# Mutating an antibody Fv against an archaeal ASCH domain

The target was an ASCH domain-containing protein from the TACK group.

Target sequence: MPTFLAKKEVFIWLMQGKKTIDVRKGNPQRGGTIQFICGPHRLLLRVVETQSGRLSDVIRPDNFRQVIPSATSVDDAVAYLRRIYGVYDGVFTAYTVAP

Starting Fv, numbered sequentially along each chain: VH: EVQLLESGGGLVQPGGSLRLTCATSGFTISQYSMSWVRQAPGKGLEWVSSYSGDGGETYYADSVKGRFTISRDNSKSTLSLHMNSLRAEDSALYFCAKDPFIVGRLSKEPSWGQGTLVTVSS VL: DIQMTQSPSTLSASVGDRVTITCRASQSDIHLFAWYQQKPGKAPKLLIYTTDNLQSGVPSRFSGSGSGTEFTLTISSLQPDDFATYYCQHDDFGPWTFGQGTKVEIK

Computed backbone of the complex, before any changes:
């Protein structure tokens, strides 16, 4: 079961169900459940599907709000993720998650 | 079904000690942040202490820091509160609570116990 | 330390009224924010989590809203079962803070 740290804002979006796609560096980690951690709190979400590729492949006009609910464009969502992940230009995996 | 049952309350003199226990069932205690919340007669809710789900962190209200110790036994599915140097101000109904921010299939299950009464008086 | 100032302390209303309870946080920060209902002799019951999400099994006449430092619980049409004390709760990813409570009395 993969364990992902989440910033407070991201963790809240996951709890609210506004964020349904979580994007991480690297190839897909194996497991049908992801544990998200923020401070003392844990949230277990089921992996519905994964998609891997470059950042521009996994964040699209049709899904960027499910990745970053506060974003107004693909570029805005990408910028949000760049503040977290820096300039890494390798493989990213989008995990679609549900309760 | 989720159940939380507090015990260990009672009458105690100032300066005394008590150990409260919250027996839990219907969920894996180590997956949730667990808390103690108290309510003095006729008063509002006051947070006392929390134990993180991963067991790495404990948190205390300033009013109890240094006097109370929270602990968890995963094998017995219990949360405990060791209370030392008790004061009259600690008199309250003490509730055990599971992390209220985890949602899903537990919609009809209680996230709080019914409480155990602690009375500190001479 | 986050302080939560809840208003009003007591509210009298008739069945069918729209009721609004406000909670103000001393700081604007990203928080886990909830509303609870408590009836005499009972444990608190979660109504709203993460500001505006209705807990399962809670009637749809309850709603939450807010951002920054102000958070609101609304009952769109007060029912006899809604006579209770309501508490806001802030979770600073560890430490909790409760408002002082609002007692809703049905006229």
């Amino acid at each position: 079961m993969p364990t992902f740290l989440a910033k407070k804002e991201v963790f809240i979006w996951l709890m609210q169900g506004k964020k349904t796609i979580d994007v991480r560096k690297g190839n897909p980690q194996r497991g049908g459940t992801i544990q998200f951690i923020c401070g003392p709190h844990r949230l277990l979400l089921r992996v519905v599907e994964t998609q891997s590729g470059r950042l521009s492949d996994v964040i699209r006009p049709d899904n960027f709000r499910q990745v970053i609910p506060s974003a107004t464009s693909v570029d805005d969502a990408v910028a949000y993720l760049r503040r977290i992940y820096g300039v890494y230009d390798g493989v990213f995996t989008a995990y679609t998650v549900a309760p | 079904e989720v159940q939380l049952l507090e015990s260990g309350g009672g009458l105690v003199q100032p300066g005394g000690s008590l150990r409260l226990t919250c027996a839990t069932s219907g969920f894996t205690i180590s997956q949730y942040s667990m808390s103690w919340v108290r309510q003095a007669p006729g008063k509002g809710l006051e947070w006392v202490s929390s134990y993180s789900g991963d067991g790495g962190e404990t948190y205390y209200a300033d009013s109890v820091k240094g006097r109370f110790t929270i602990s968890r036994d995963n094998s017995k599915s219990t949360l405990s509160l060791h209370m030392n140097s008790l004061r009259a101000e600690d008199s309250a109904l003490y509730f055990c609570a599971k992390d209220p921010f985890i949602v899903g299939r537990l919609s009809k299950e209680p996230s709080w116990g019914q409480g155990t009464l602690v009375t500190v008086s001479s | 330390d986050i302080q939560m100032t809840q208003s009003p302390s007591t509210l009298s209303a008739s069945v069918g009224d729209r009721v609004t309870i406000t909670c103000r946080a001393s700081q604007s920060d990203i928080h886990l924010f909830a509303w609870y209902q408590q009836k005499p002799g009972k444990a608190p019951k979660l109504l709203i989590y993460t500001t505006d999400n209705l807990q399962s099994g809670v009637p749809s006449r309850f709603s939450g809203s807010g951002s920054g430092t102000e958070f609101t619980l609304t009952i769109s049409s007060l029912q006899p079962d809604d006579f209770a004390t309501y508490y806001c709760q802030h979770d600073d990813f560890g430490p909790w803070t409760f408002g002082q409570g609002t007692k809703v009395e049905i006229k």

All structures and binding effects described here came from computation, not from measurement.

## 1. Heavy-chain S33D/F101I

This variant underperformed the starting design in silico. Heavy-chain Ser33 in CDR-H1 had rested against target Pro40, and Phe101 in CDR-H3 against target Met15. The mutant could not be placed reliably, so its contacts were unknown. A charge beside proline or a smaller partner for methionine could each have been costly, and neither mutation was kept.

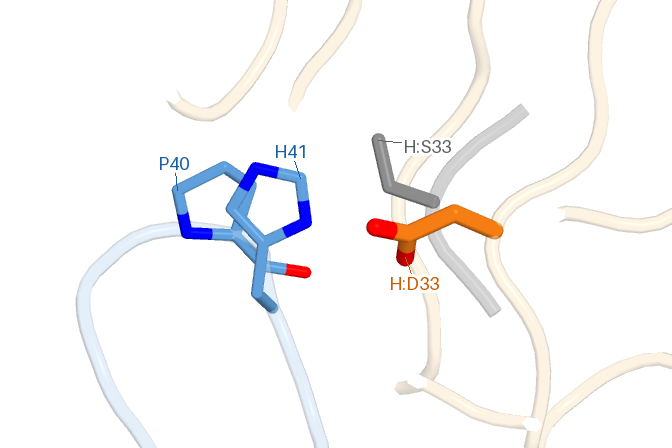
Heavy-chain S33D near target Pro40 and His41, with the old side chain gray, the new one orange and target residues blue. These views use one predicted model apiece and draw its polar contacts as dashes; the discussion ignores those that don't recur across predictions.

## 2. Light-chain H31L

In silico, H31L performed on a par with the starting design. Light-chain His31 in CDR-L1 had only grazed target Ile12, whereas leucine nestled against Ile12 and Lys8. Elsewhere, heavy-chain Ser30 lost its backbone hydrogen bond to target Arg42, and light-chain Phe93 lost contact with target Phe11. Gains and losses may have cancelled, and histidine stayed.

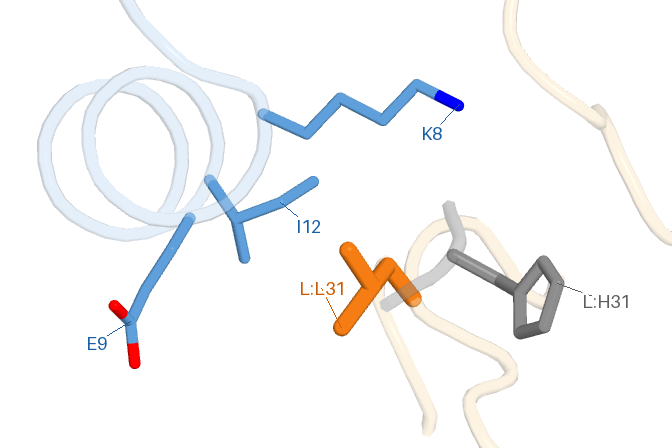
Light-chain H31L beside target Lys8, Glu9 and Ile12.

## 3. Heavy-chain D54E with light-chain T50S/F93M

Together these mutations underperformed in silico and were dropped. Heavy-chain Asp54 had brushed target Arg42, and light-chain Thr50 had lain against target Gln16 with a backbone hydrogen bond. Light-chain Phe93 in CDR-L3 had sat among target Lys8, Phe11, Ile12, Cys38 and His41. Flexible methionine might fill that site less well than a flat ring, but no dependable complex emerged to show it.

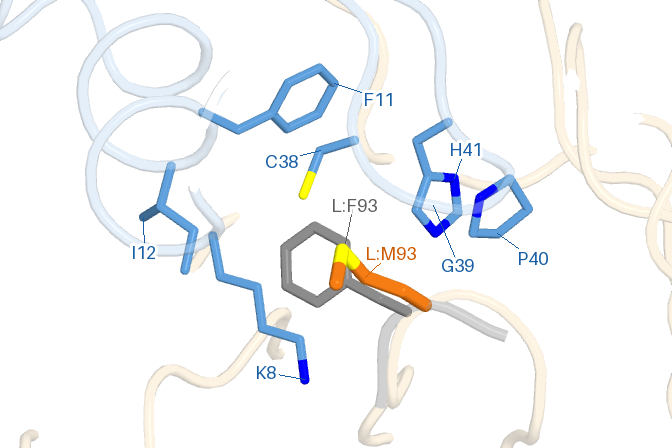
Light-chain F93M laid onto the earlier design's pose, among target residues including Phe11, Ile12 and His41.

## 4. Heavy-chain G53M

On its own, G53M underperformed the starting design in silico. Heavy-chain Gly53 in CDR-H2 had formed a backbone-to-backbone hydrogen bond with target Pro40, and the mutant's binding mode was uncertain. Such a close approach probably left little room for a long side chain, or needed a backbone shape that favors glycine. Gly53 was retained.

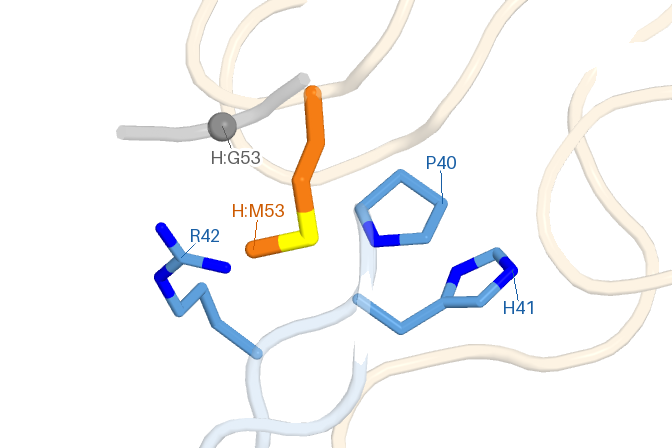
Heavy-chain G53M near target Pro40, His41 and Arg42.

## 5. Heavy-chain V103G

This mutation made no clear difference in silico and was not adopted. Heavy-chain Val103 in CDR-H3 had held no steady contact, while glycine skimmed target Arg42, Leu43, Leu44 and Pro99. Light-chain Asp91 meanwhile lost its packing against target His41. The valine side chain had apparently contributed little.

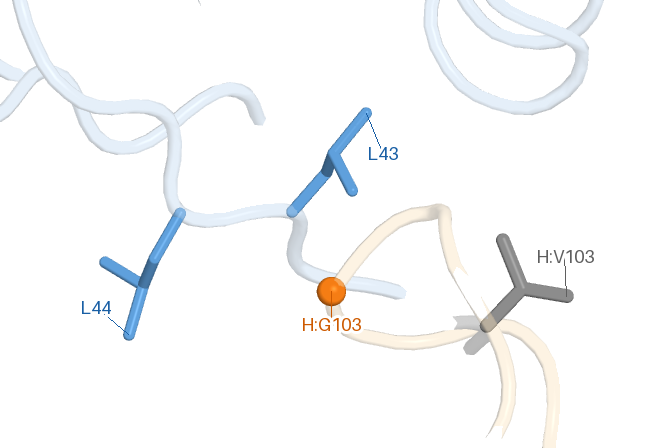
Heavy-chain V103G near target Leu43 and Leu44, with the old binder laid onto the new pose.

## 6. Heavy-chain S52F/I102Q with light-chain D91L

The starting design outperformed this variant in silico and remained the best design so far. Heavy-chain Ser52 had sat against target Pro40, heavy-chain Ile102 had lightly touched target Arg42 and Leu43, and light-chain Asp91 had hydrogen-bonded to target His41. The new contacts could not be modelled with confidence. Phenylalanine may have crowded the proline, and leucine's side chain cannot hydrogen-bond to histidine.

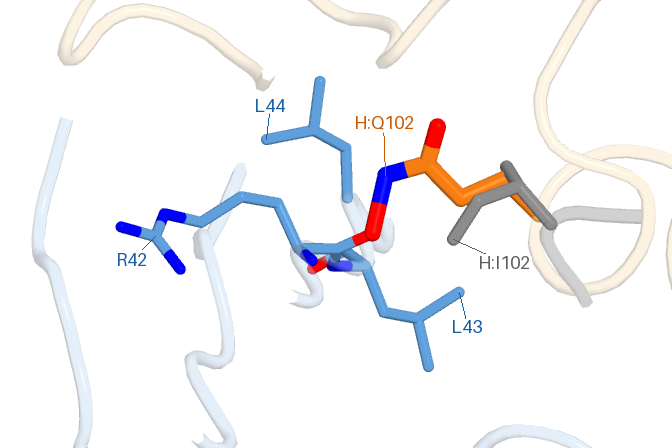
Heavy-chain I102Q near target Arg42, Leu43 and Leu44.

## 7. Heavy-chain I102Q

Tested alone, I102Q matched the starting design in silico. In place of isoleucine's glancing contacts, glutamine lay against target Arg42 and hydrogen-bonded to its backbone. The bond may only have repaid the cost of taking an amide out of water, and Ile102 stayed. The result pointed to heavy-chain S52F or light-chain D91L as the likelier liability in variant 6.

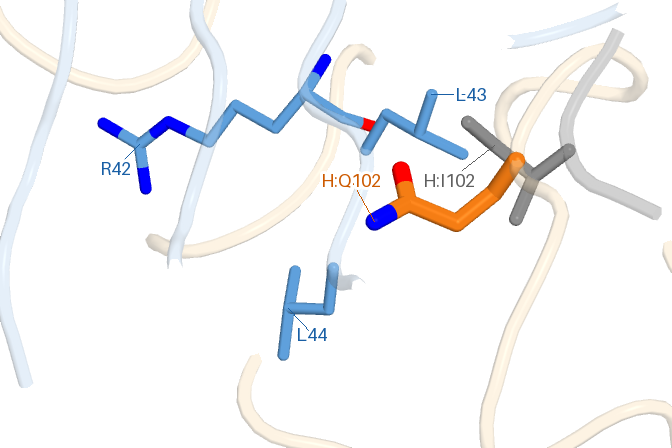
Heavy-chain I102Q beside target Arg42, Leu43 and Leu44.

## 8. Heavy-chain Q31R/D54E with light-chain G94T

This combination underperformed in silico and was discarded. The original contacts had all been faint: heavy-chain Gln31 with target Arg42 and Leu44, heavy-chain Asp54 with target Arg42, and light-chain Gly94 with target Pro40 and His41. No trustworthy arrangement was found for the mutant. The added arginine might have repelled target Arg42, or threonine might have strained CDR-L3.

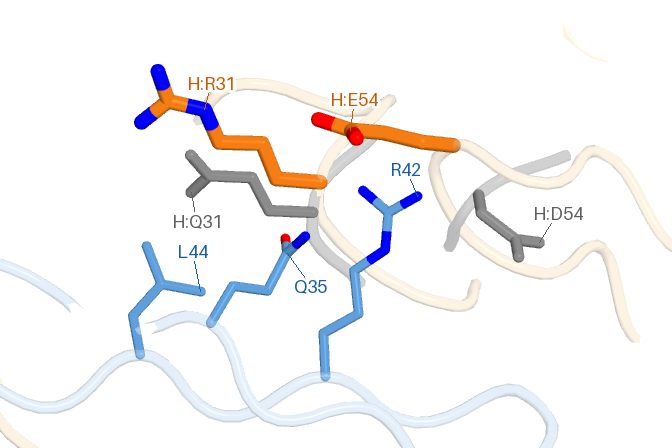
Heavy-chain Q31R/D54E laid onto the earlier design's pose, near target Gln35, Arg42 and Leu44.

## 9. Heavy-chain V103A with light-chain F93I

In silico, the pair underperformed the starting design, and it was set aside. Its position on the target was uncertain. Since heavy-chain Val103 had lacked steady contacts and had tolerated glycine, suspicion fell on light-chain F93I. Branched isoleucine probably could not reproduce the ring's broad contact with target Phe11, Ile12 and His41.

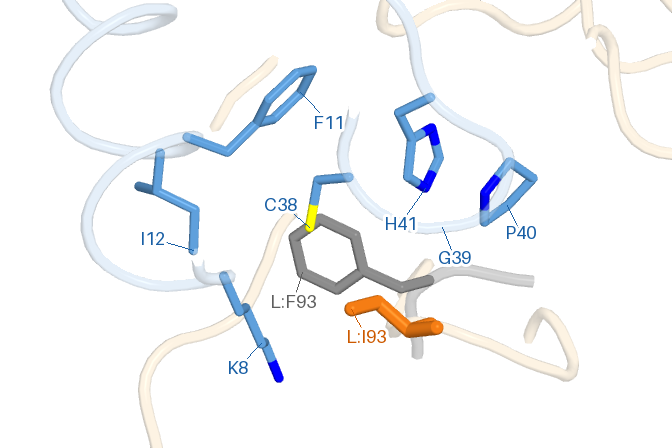
Light-chain F93I among target residues including Phe11, Ile12, Cys38 and His41.

## 10. Heavy-chain S30R/S33P with light-chain F93I

This variant underperformed in silico, leaving the starting design in place. Heavy-chain Ser30 had made a backbone hydrogen bond to target Arg42, and heavy-chain Ser33 had contacted target Pro40. Without a reliable model, three explanations remained open: repulsion between arginines, proline distorting CDR-H1, and the loss of the light-chain Phe93 ring.

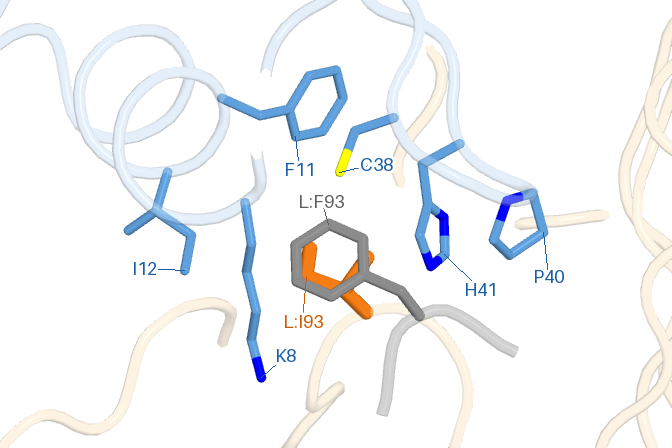
Light-chain F93I with target Lys8, Phe11, Ile12, Cys38, Pro40 and His41.

## 11. Light-chain Y49L

Y49L outperformed the starting design in silico and became the best design so far. Light-chain Tyr49, a framework residue just before CDR-L2, had made no lasting contact, but leucine settled against Met15 on the target's helix. A compact aliphatic side chain likely fitted this nonpolar neighbor better. With only one mutation present, the gain could be assigned to it.

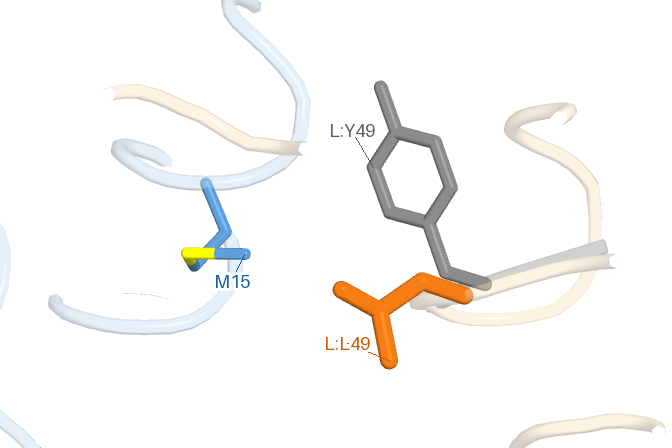
Light-chain Y49L beside target Met15.

## 12. Light-chain N53F/F93I

These mutations underperformed the best design so far by a wide margin in silico, and both were rejected. Light-chain Asn53 in CDR-L2 had just reached target Met15 and Gln16, while light-chain Phe93 had been closely surrounded by target residues. The mutant's fit was unresolved. Every variant carrying F93I had lost ground, although it was never tested alone, and a bulky ring at light-chain position 53 could also have interfered.

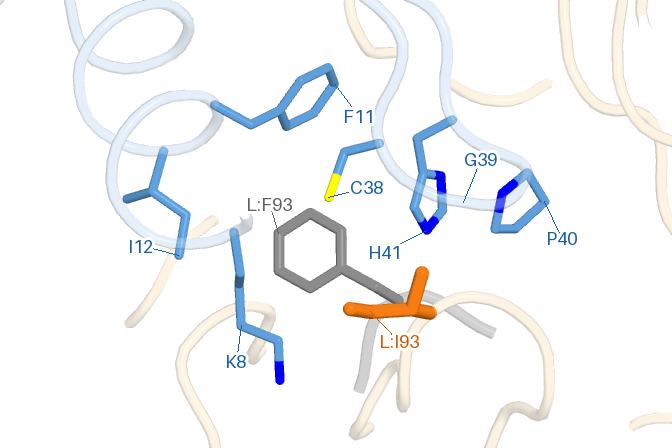
Light-chain F93I amid target residues including Lys8, Phe11, Ile12 and His41.

## 13. Light-chain H31Y/L32I/F93W

The triple mutant outperformed the best design so far in silico and replaced it. Light-chain Trp93 kept phenylalanine's partners, target Lys8, Phe11, Ile12, Cys38 and His41, and its larger ring may have covered them more fully. Light-chain Ile32 contacted target Ile12 and Met15, where leucine had most recently contacted Ile12 and His41. Light-chain Tyr31, like histidine, only grazed target Ile12.

The gain belonged to the set as a whole. It came even though light-chain Asp92 lost its salt bridge to target Lys8, and heavy-chain Ser33 and Asp99 lost their packing against target Pro40 and His41, respectively.

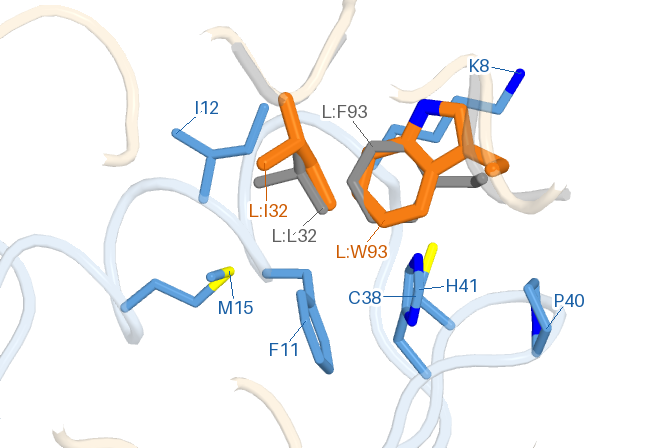
Light-chain L32I/F93W among target residues including Phe11, Ile12, Met15 and His41.

## 14. Heavy-chain I102R/G104T with light-chain I32L

In silico, this variant underperformed the best design so far severely, and it was not kept. Heavy-chain Ile102 had held no steady contact, heavy-chain Gly104 had skimmed target Leu43, and light-chain Ile32 had lain against target Ile12 and Met15. No convincing complex was obtained. Leucine had served at light-chain position 32 before, so a positive charge near target Arg42 or a stiffer CDR-H3 seemed more plausible causes.

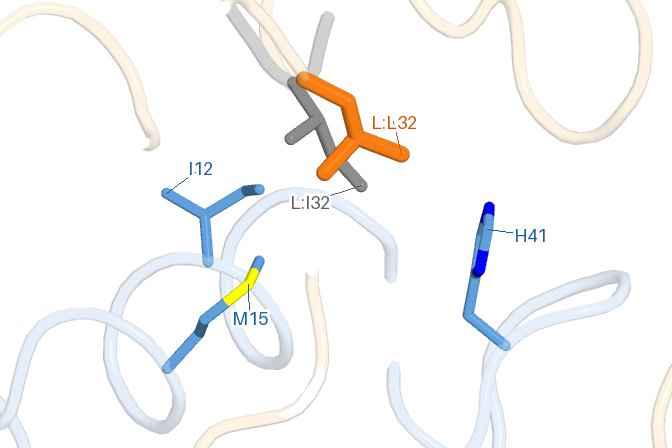
Light-chain I32L near target Ile12, Met15 and His41.

## 15. Heavy-chain D54T with light-chain G94A

The best design so far greatly outperformed this pair in silico and was retained. In that design, heavy-chain Asp54 had formed a salt bridge with target Arg42, which neutral threonine cannot make. Light-chain Gly94 had brushed target Pro40 and His41, where even a methyl group might have been awkward. The mutant could not be positioned with confidence, and either mutation could have been responsible.

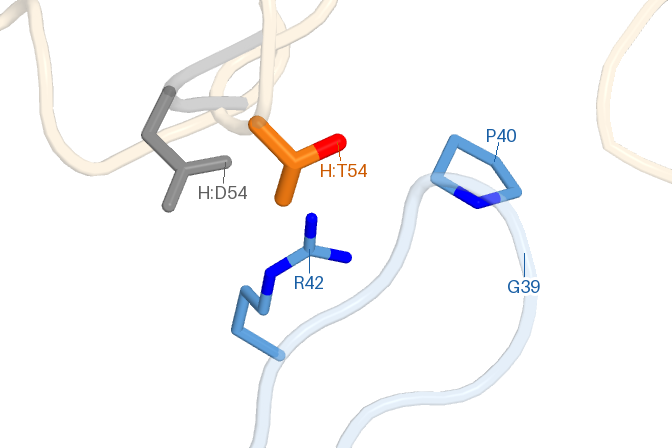
Heavy-chain D54T laid onto the earlier design's pose, near target Gly39, Pro40 and Arg42.

## 16. Heavy-chain Y59R with light-chain I32Q

This variant underperformed the best design so far heavily in silico and was abandoned. Heavy-chain Tyr59 in CDR-H2 had leaned on target Pro40, and light-chain Ile32 on target Ile12 and Met15. The replacements' contacts were undetermined, but both put strongly polar groups against nonpolar surfaces, a likely source of the loss.

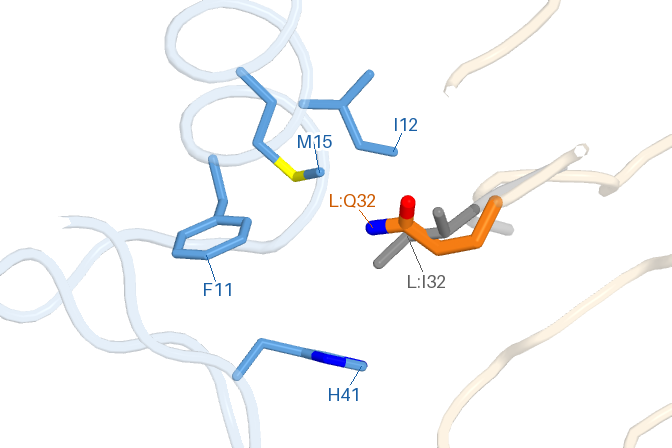
Light-chain I32Q near target Phe11, Ile12, Met15 and His41.

## 17. Heavy-chain I102L

I102L ran level with the best design so far in silico, so isoleucine stayed. Leucine settled against target Arg42 and Leu44, where heavy-chain Ile102 had lacked a steady partner. As with glutamine earlier, added contacts at this position brought no clear benefit.

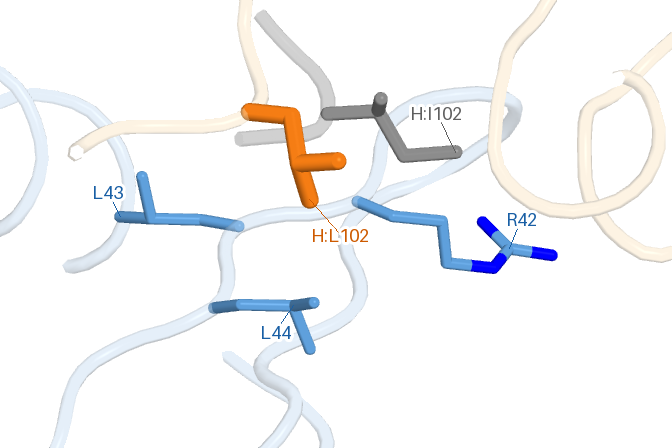
Heavy-chain I102L beside target Arg42, Leu43 and Leu44.

## 18. Heavy-chain V103F with light-chain N53T

The pair outperformed the best design so far in silico, and both mutations were kept. Heavy-chain Val103 had by then been grazing target Leu43 and Leu44, whereas phenylalanine lay firmly against Leu44. Light-chain Thr53 only brushed target Gln16, giving up asparagine's faint contact with Met15. The ring's longer nonpolar reach was a plausible explanation, though neither mutation was tested alone.

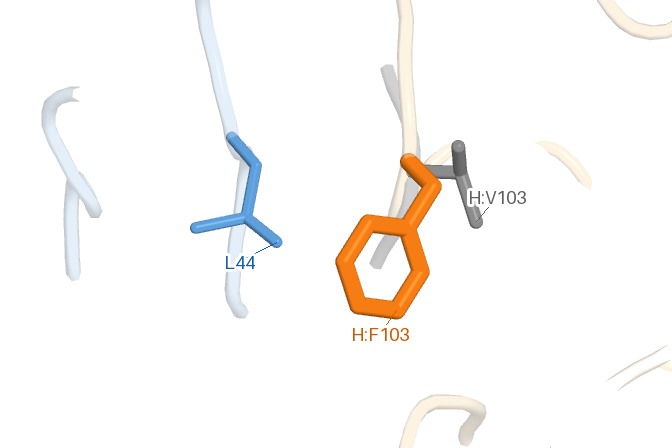
Heavy-chain V103F beside target Leu44.

## The resulting design

Variant 18 was the best overall and far outperformed the starting design in silico, with a moderately confident predicted interface. It carried heavy-chain V103F and light-chain H31Y/L32I/Y49L/N53T/F93W.

Final sequence: VH: EVQLLESGGGLVQPGGSLRLTCATSGFTISQYSMSWVRQAPGKGLEWVSSYSGDGGETYYADSVKGRFTISRDNSKSTLSLHMNSLRAEDSALYFCAKDPFIFGRLSKEPSWGQGTLVTVSS VL: DIQMTQSPSTLSASVGDRVTITCRASQSDIYIFAWYQQKPGKAPKLLILTTDTLQSGVPSRFSGSGSGTEFTLTISSLQPDDFATYYCQHDDWGPWTFGQGTKVEIK

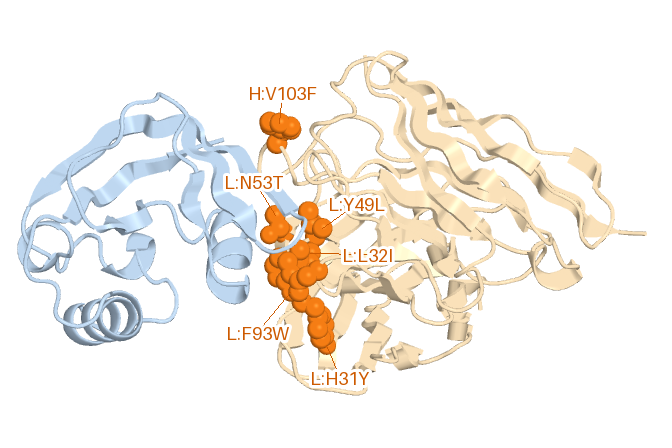
The whole final complex, with the target pale blue, the binder pale orange and side chains that differ from the start as orange spheres.

## What the predictions favored for this target

The predictions favored nonpolar coverage of the target's helix and neighboring strands. Light-chain position 93 suited an aromatic ring, finally tryptophan, among target Lys8, Phe11, Ile12, Cys38 and His41. Target Met15 was covered by aliphatic light-chain Ile32 and Leu49 and aromatic heavy-chain Phe101. Heavy-chain Phe103 met target Leu44, while small Ser52 and aromatic Tyr59 of the heavy chain lay against target Pro40.

Polar partners completed the modelled interface. Heavy-chain Asp54 paired with target Arg42, and light-chain Asp91 hydrogen-bonded to target His41. Light-chain Thr50 and Asp52 engaged target Gln16, with Asp52 also forming a salt bridge to target Lys18. Heavy-chain Ile102 made a backbone-to-backbone hydrogen bond with target Leu44, and heavy-chain Arg105 lay along target Leu14, Met15, Gly17 and Pro99.

The clearest change to avoid was methionine in place of heavy-chain Gly53. On the weaker evidence of combined mutations, the predictions also disfavored losing the ring at light-chain position 93, replacing light-chain Gly94 or the aspartates facing target Arg42 and His41, placing arginine near target Arg42, and putting strongly polar side chains against target Ile12, Met15 or Pro40.